# Reading a nanobody interface with a HicA family toxin

A lysine projects from a strand of the target and meets a cluster of aspartates on the starting nanobody. The target is a type II toxin-antitoxin system HicA family toxin from Piscirickettsia salmonis, and the binder is a VHH of 119 residues. All structures here are computed rather than measured, as is every judgment of whether binding rises, falls or holds.

Target sequence: MWFLLLSDKLDYNINIVTELMPISGKSVIRQLEKYGWKHTRTSGSHHIMKKQGLPPISVPVHANRDLGRGILKKIEKATGVTFE

Starting binder: QVQLVESGGGLVQAGGSLRLSCTASGRIDSNFAMAWFRQAPGKEREFLATVDLIDGDTYYMDSVKGRFTISRDKGKNTVYLQMDSLKPEDTAVYYCTAQDLRVTFEYYWGQGTQVTVSS

Structure prediction before any mutation:
């Protein structure tokens, strides 16, 4: 159990910590598909996502491992999709 | 490392055409996508067109679709941008890019070639 039951921290602090957890490459791909991105092929561990009007995005997938925050932020900026 | 050399820019009248070329060299292979961007004075760089070197998929910015065509030579690391029905607002520096699709956000950029469309 990674959140604390502290009376002076309140549940909002616990929720903030929970919302900072990164997400997996598989989840990013699923969310991108909701926003019109198409999975077209895989190259190694990278899944190639494409959408009309934009350059391709290469999303790393290693089983259910979470993406690094730096990569996640770059994908968010390039696609305009917010992942949480 | 990948090196990109653009050519074919110049001055052209509105309604005219130009064909840009970009040759990539170095550690490039078919796992790349090649693309064209442009930057007009005082504006941000904008995506125009891309081609995936494995599956041949092409994608275009809406404002140039139907006027611009990206293509490639078979078996070569050379791509072209055929630009037809040019307008003064197409005046910009045009950049070739290569993106390694095995890596997230690994881009290589050429030095750019100037296109000027006179009214």
């Amino acid at each position: 159990m990674w959140f604390l039951l502290l009376s002076d921290k309140l549940d909002y602090n616990i929720n903030i910590v929970t919302e900072l957890m990164p997400i997996s490459g598989k989840s990013v791909i699923r969310q991108l598909e909701k926003y019109g991105w198409k999975h077209t092929r895989t190259s190694g561990s990278h899944h190639i996502m494409k959408k009309q009007g934009l350059p391709p995005i290469s999303v790393p997938v290693h089983a259910n491992r979470d993406l690094g925050r730096g990569i996640l932020k770059k994908i968010e900026k390039a696609t305009g999709v917010t992942f949480e | 490392q990948v090196q990109l050399v653009e050519s074919g820019g110049g001055l052209v009248q509105a309604g005219g055409s130009l064909r840009l070329s970009c040759t990539a060299s170095g550690r490039i292979d078919s796992n790349f996508a090649m693309a064209w961007f442009r930057q007009a004075p005082g504006k941000e760089r904008e995506f125009l067109a891309t081609v995936d070197l494995i599956d041949g998929d092409t994608y275009y910015m809406d404002s140039v679709k139907g006027r611009f065509t990206i293509s490639r030579d078979k078996g070569k690391n050379t791509v072209y941008l055929q630009m037809d029905s040019l307008k003064p607002e197409d005046t910009a520096v045009y950049y070739c890019t290569a993106q390694d699709l095995r890596v997230t956000f690994e881009y290589y950029w050429g030095q750019g070639t100037q296109v000027t469309v006179s009214s």

Numbering runs sequentially along each chain and follows no antibody scheme. The binder's CDR2 faces that lysine, target K50, along with target R41 and the loop from K51 to P56. CDR3 lies along the target strand carrying S58 and reaches the helix bearing I71, K74, I75 and A78. Each variant is made from the best design so far and compared with it.

## 1. L101I

What is the verdict on L101I? It is predicted to be highly detrimental. Binder L101, in CDR3, rests against target I48 and P56 while its backbone hydrogen bonds to target S58. Isoleucine branches closer to the backbone and may fit this spot poorly, but the variant yields no reliable pose to confirm that. L101 stays.

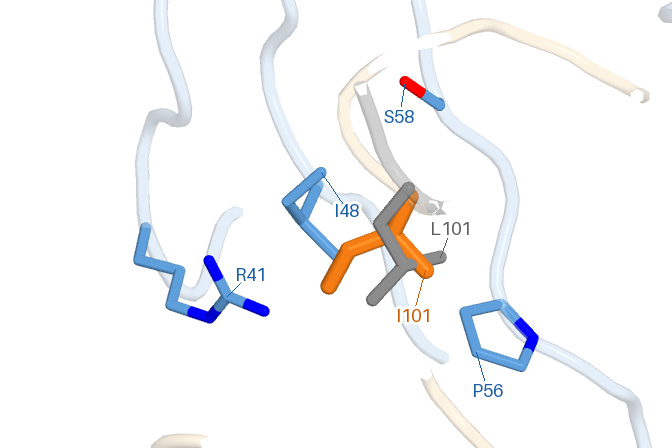
L101I is overlaid on the earlier pose, with the old side chain gray, the new one orange, and target R41, I48, P56 and S58 blue. These views use one predicted model apiece and draw its polar contacts as dashes; only those that persist from model to model count as bonds in the text.

## 2. D55Y/V103R

Would D55Y/V103R be a step backward? Yes, predicted binding worsens sharply. Binder D55 forms salt bridges with target R41 and K50, whereas binder V103 only grazes target H46 and S58. Removing an acid and adding a base plausibly works against this positively charged site. The variant cannot be placed with confidence, and neither substitution can be blamed alone. Both are dropped.

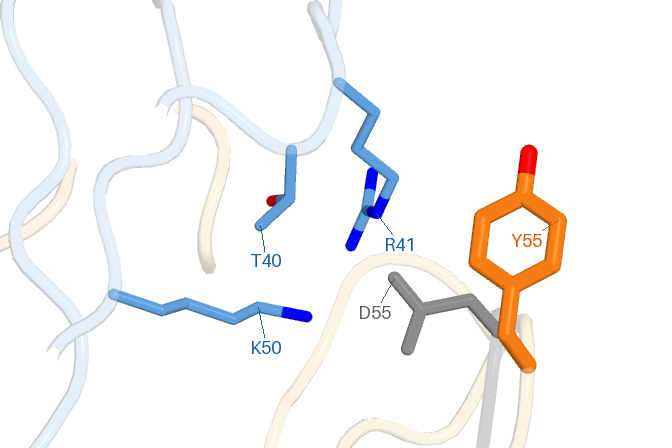
D55Y is overlaid on the earlier pose beside target T40, R41 and K50.

## 3. T104N

Is T104N favourable or unfavourable for binding? Unfavourable, by prediction. Binder T104, in CDR3, hydrogen bonds to the backbone of target S58. Asparagine loses that bond and leans on target I71 instead, suggesting that polarity alone cannot replace threonine's shape. T104 stays.

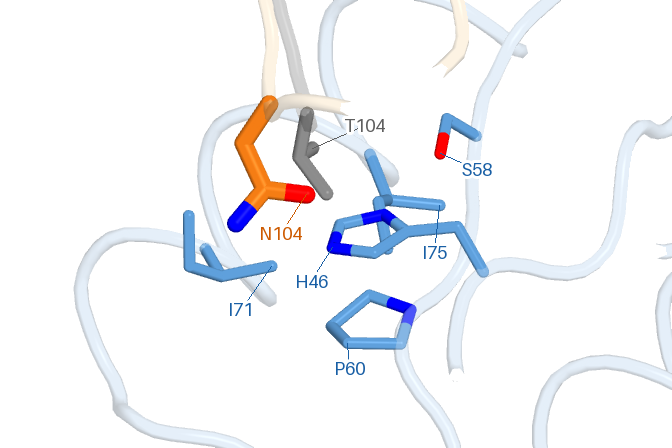
T104N is shown with target H46, S58, P60, I71 and I75.

## 4. D52E

How does predicted affinity change with D52E? It falls steeply. Binder D52, in CDR2, lies against target K50 and pairs its charge with both that lysine and target R41. Glutamate keeps the charge, yet no dependable pose emerges. Its extra methylene may push the carboxylate out of position, and the substitution is discarded.

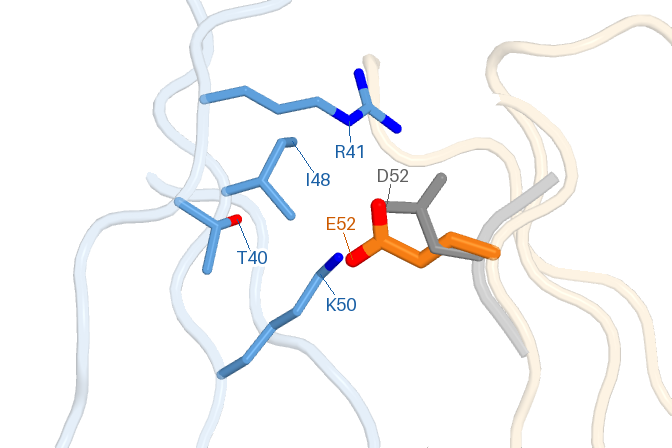
D52E is overlaid on the earlier pose near target T40, R41, I48 and K50.

## 5. Y59N

Would you keep Y59N or drop it? Keep it, since modelled binding improves. Binder Y59, in CDR2, lies across target K50, K51 and Q52. Asparagine still touches target Q52 and adds hydrogen bonds to the backbone of target K51, G53 and L54. The smaller side chain seems to suit this loop, perhaps helped by those bonds. This variant becomes the best design so far.

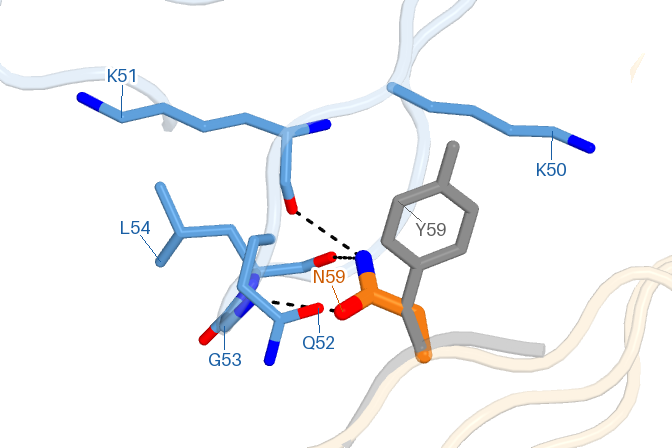
Y59N is shown with target residues K50 through L54.

## 6. T104Y

Does T104Y weaken or strengthen the association? It is predicted to weaken it. In the current design, binder T104 hydrogen bonds to target H46 as well as the S58 backbone. Tyrosine trades these bonds for packing against target H46, P60 and I71, and its ring may be too bulky to make the trade worthwhile. T104 stays.

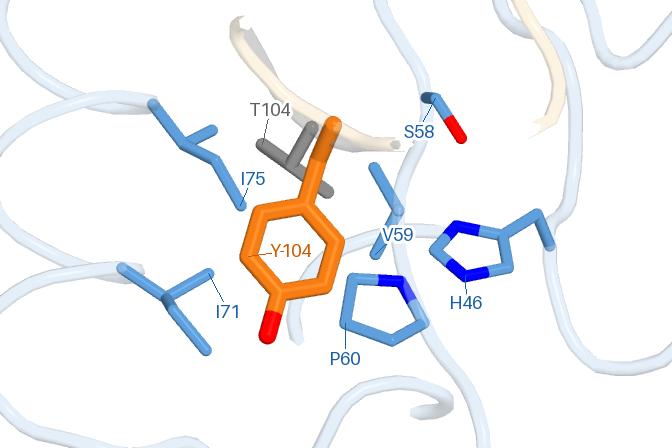
T104Y is shown among target H46, S58, P60, I71 and I75.

## 7. D55E/T104L

What is the verdict on D55E/T104L? Detrimental, according to the prediction. Binder E55 preserves the salt bridges to target R41 and K50 and adds packing against that arginine. Binder L104 touches target P60 and I71 but gives up threonine's hydrogen bonds. The contacts make position 104 the likelier cause, although the pair does not isolate it. Neither substitution is kept.

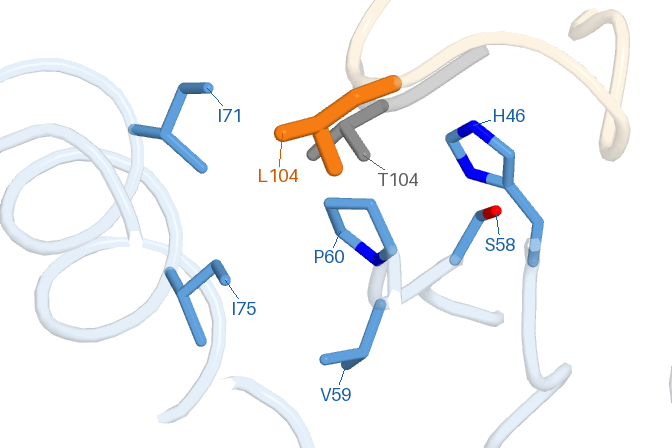
T104L is shown among target H46, S58, P60, I71 and I75.

## 8. D57S

Would D57S set this binder back? No, predicted binding more or less stands still. The salt bridge from binder D57, in CDR2, to target K50 becomes a hydrogen bond from serine. A neutral polar partner may suffice while binder D52 and D55 supply negative charge. With nothing gained, D57 remains.

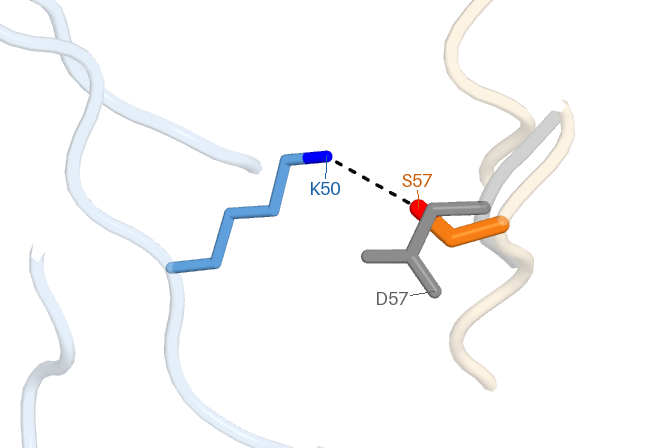
D57S is shown beside target K50.

## 9. I54L

Is I54L favourable or unfavourable? Neither, as it looks neutral in the prediction. Both side chains at this CDR2 position rest against target R41, whose long aliphatic stem apparently accepts either shape. The binder keeps I54.

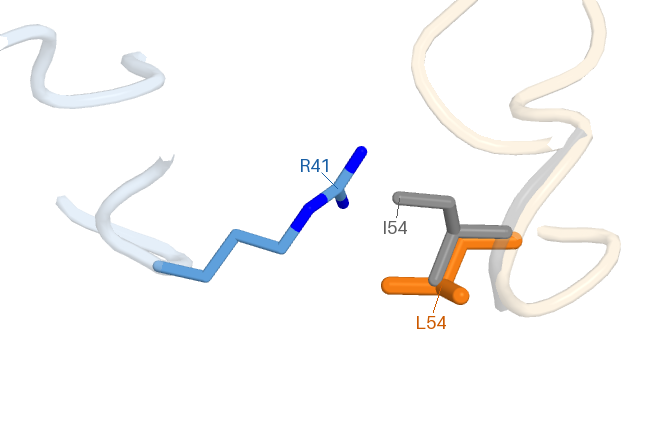
I54L is shown beside target R41.

## 10. T104V/F105I

What happens to predicted affinity with T104V/F105I? It holds about steady. Binder V104 replaces threonine's hydrogen bonds with nonpolar contacts to target P60, I71 and I75. Next door, binder F105 meets target K74, I75 and A78, and isoleucine exchanges the I75 contact for target I57.

Valine shares threonine's compact, branched shape, which may explain why this variant fares better than those with asparagine, tyrosine or leucine at 104. The two substitutions could also offset each other. Neither is carried forward.

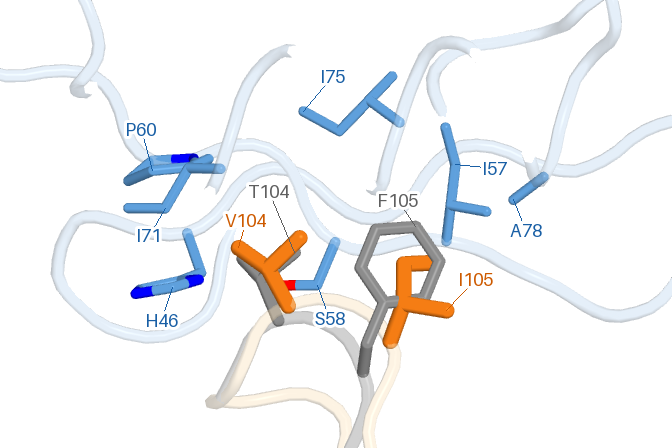
T104V/F105I is shown with target H46, I57, S58, P60, I71, I75 and A78.

## 11. D52N/D57K

Would you keep D52N/D57K or drop it? Drop it, because predicted binding suffers badly. Binder D52 pairs with target R41 and K50, and binder D57 with the same lysine. Neutralising one acid and reversing the charge of the other probably removes attraction and introduces repulsion. No trustworthy pose shows the new contacts, and each substitution's share is unknown.

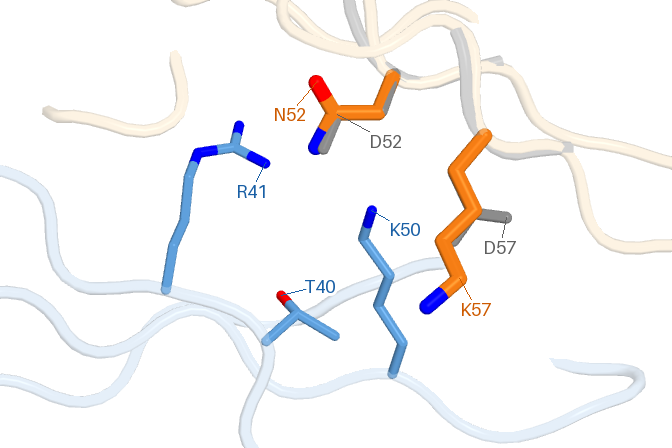
D52N/D57K is overlaid on the earlier pose near target T40, R41 and K50.

## 12. D52Y

Does D52Y weaken or strengthen the modelled association? It weakens it greatly. Tyrosine lies against target K50 and P56 but cannot form aspartate's salt bridges to target R41 and K50. Binder D55 also loses its bridge to that lysine, and a new hydrogen bond from binder N31 to target S43 evidently does not compensate. Together with D52E, this suggests that the position needs both short reach and negative charge. D52 stays.

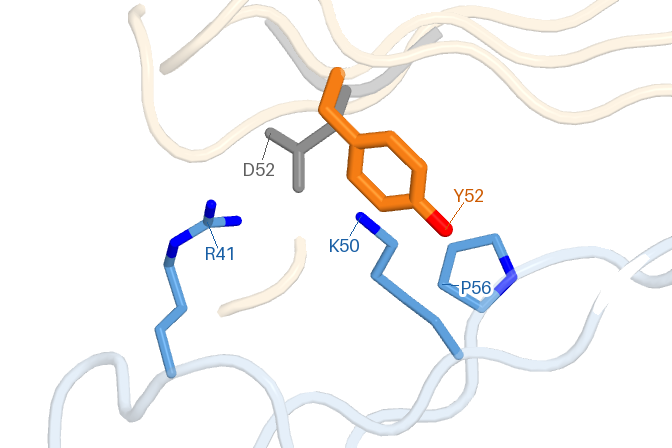
D52Y is shown with target R41, K50 and P56.

## 13. V103Q

What is the verdict on V103Q? It is computed to be neutral. Valine and glutamine at this CDR3 position both merely brush target H46 and S58, so the side chain probably contributes little. A hydrogen bond appears between binder N59 and target Q52 without evident benefit. V103 remains.

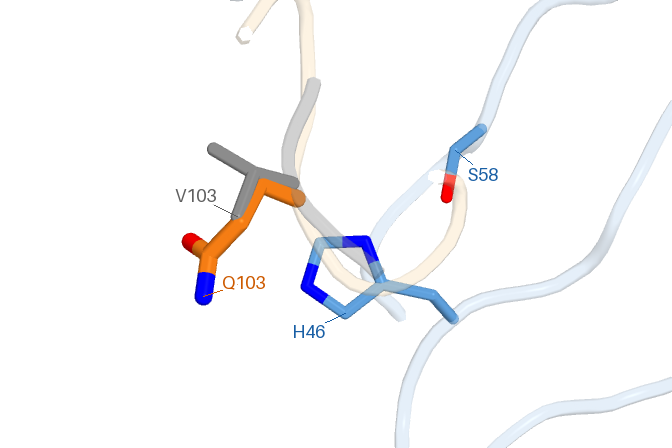
V103Q is shown near target H46 and S58.

## 14. N31Q/A33L

Would N31Q/A33L be a step backward? Yes, a large one for predicted binding. Both CDR1 residues start with only glancing contact, binder N31 with target S43 and binder A33 with target P56. Glutamine now hydrogen bonds to that serine, and leucine presses on the proline.

Meanwhile, binder Q99 loses its hydrogen bond to the target P56 backbone, binder L101 loses its packing on that proline, and binder T104 loses its bond to target H46. Leucine may crowd CDR3 aside, though it is not tested alone. Both substitutions are dropped.

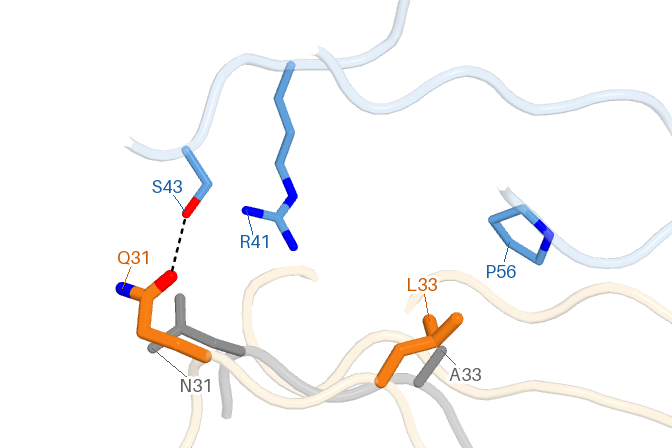
N31Q/A33L is shown with target R41, S43 and P56.

## 15. N59A/F105L

Is N59A/F105L favourable or unfavourable? Favourable, the prediction says. Binder A59 gives up asparagine's hydrogen bonds to the target loop but still touches target Q52. Binder L105 keeps phenylalanine's contacts with target K74, I75 and A78 and also reaches target I57.

Elsewhere, binder D57 settles against target K50, and the backbone of binder T58 bonds to target Q52. Binder T104 gains contact with target I75 while losing its bond to target H46. Leucine may fit better between strand and helix, and alanine may let CDR2 sit closer, but the credit cannot be divided. This variant becomes the best design so far.

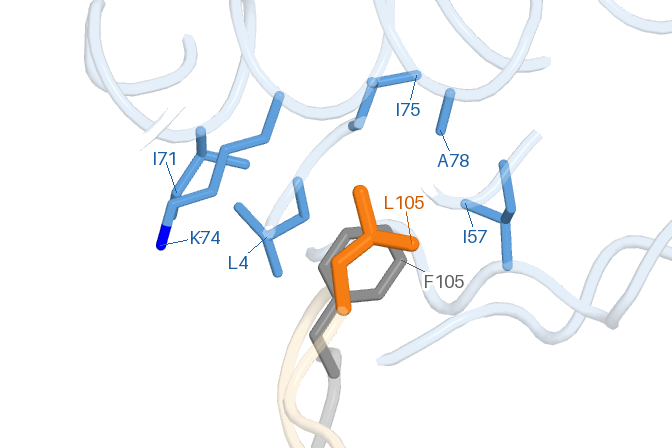
F105L is shown with target L4, I57, I71, K74, I75 and A78.

## 16. A59Y

How does predicted affinity respond to A59Y? It falls. Where alanine touches only target Q52, the restored tyrosine spreads over target K50, K51 and Q52, and the backbone bond from binder T58 to target Q52 disappears. New hydrogen bonds from binder N31 to target S43 and from the binder V103 backbone to target S58 do not make up the difference. As with Y59N, the smaller residue fares better, suggesting that bulk hinders the fit against this loop. A59 stays.

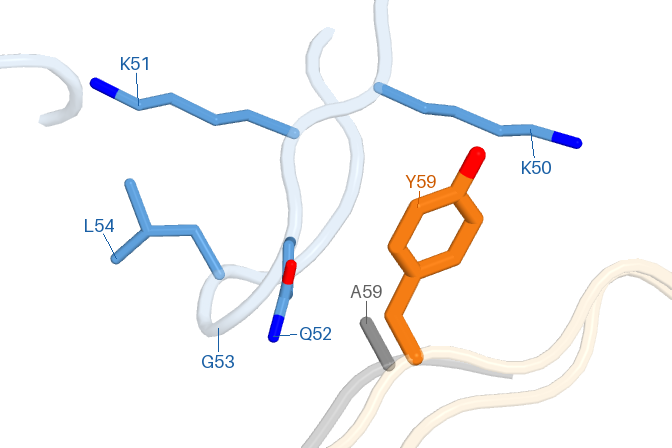
A59Y is shown with target residues K50 through L54.

## 17. N31H

Would you keep N31H or drop it? Either way, expected binding hardly shifts. Histidine, like asparagine, only skims target S43, consistent with a position at the rim of the interface. The backbone of binder V103 gains a hydrogen bond to target S58 with no clear effect. N31 remains.

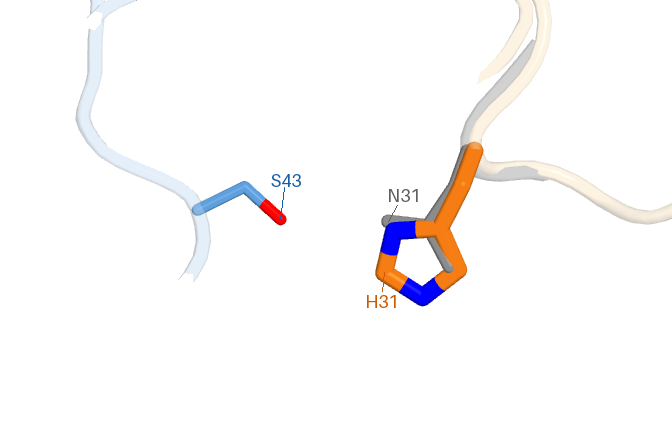
N31H is shown near target S43.

## What this target wants from a binder

The best design overall is variant 15, which differs from the start by Y59A/F105L. It is predicted to bind better than the starting nanobody, and its interface is modelled with moderate confidence.

Final binder: QVQLVESGGGLVQAGGSLRLSCTASGRIDSNFAMAWFRQAPGKEREFLATVDLIDGDTAYMDSVKGRFTISRDKGKNTVYLQMDSLKPEDTAVYYCTAQDLRVTLEYYWGQGTQVTVSS

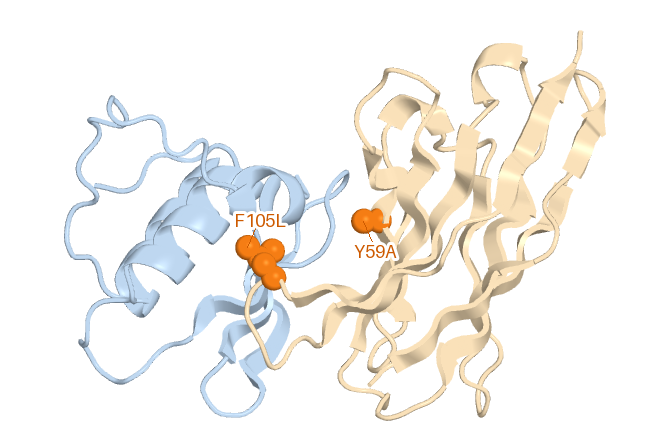
The final complex shows the target in pale blue and the binder in pale orange, with the side chains changed by Y59A/F105L as orange spheres.

The predictions favour an acidic CDR2 facing target R41 and K50, above all an aspartate at binder position 52. An acid at 55 also looks worth keeping, although that position changes only in paired variants. Binder position 57 tolerates serine, and 54 accepts either isoleucine or leucine. At 59, against the target loop, alanine or asparagine is preferred to tyrosine.

In the binder's CDR3, the predictions favour leucine at 101 against target I48 and P56, and a compact, branched residue such as threonine at 104. Position 105 meets the target helix with a hydrophobic side chain, leucine in the best design. The peripheral binder positions 31 and 103 tolerate the single substitutions tried but gain nothing from them.

The predictions argue against lengthening or neutralising binder D52, adding positive charge near the target's basic patch, putting isoleucine at 101, and placing large rings at 59 or 104. More tentatively, they disfavour extra bulk at binder position 33, where a new contact with target P56 may cost the ones CDR3 already makes.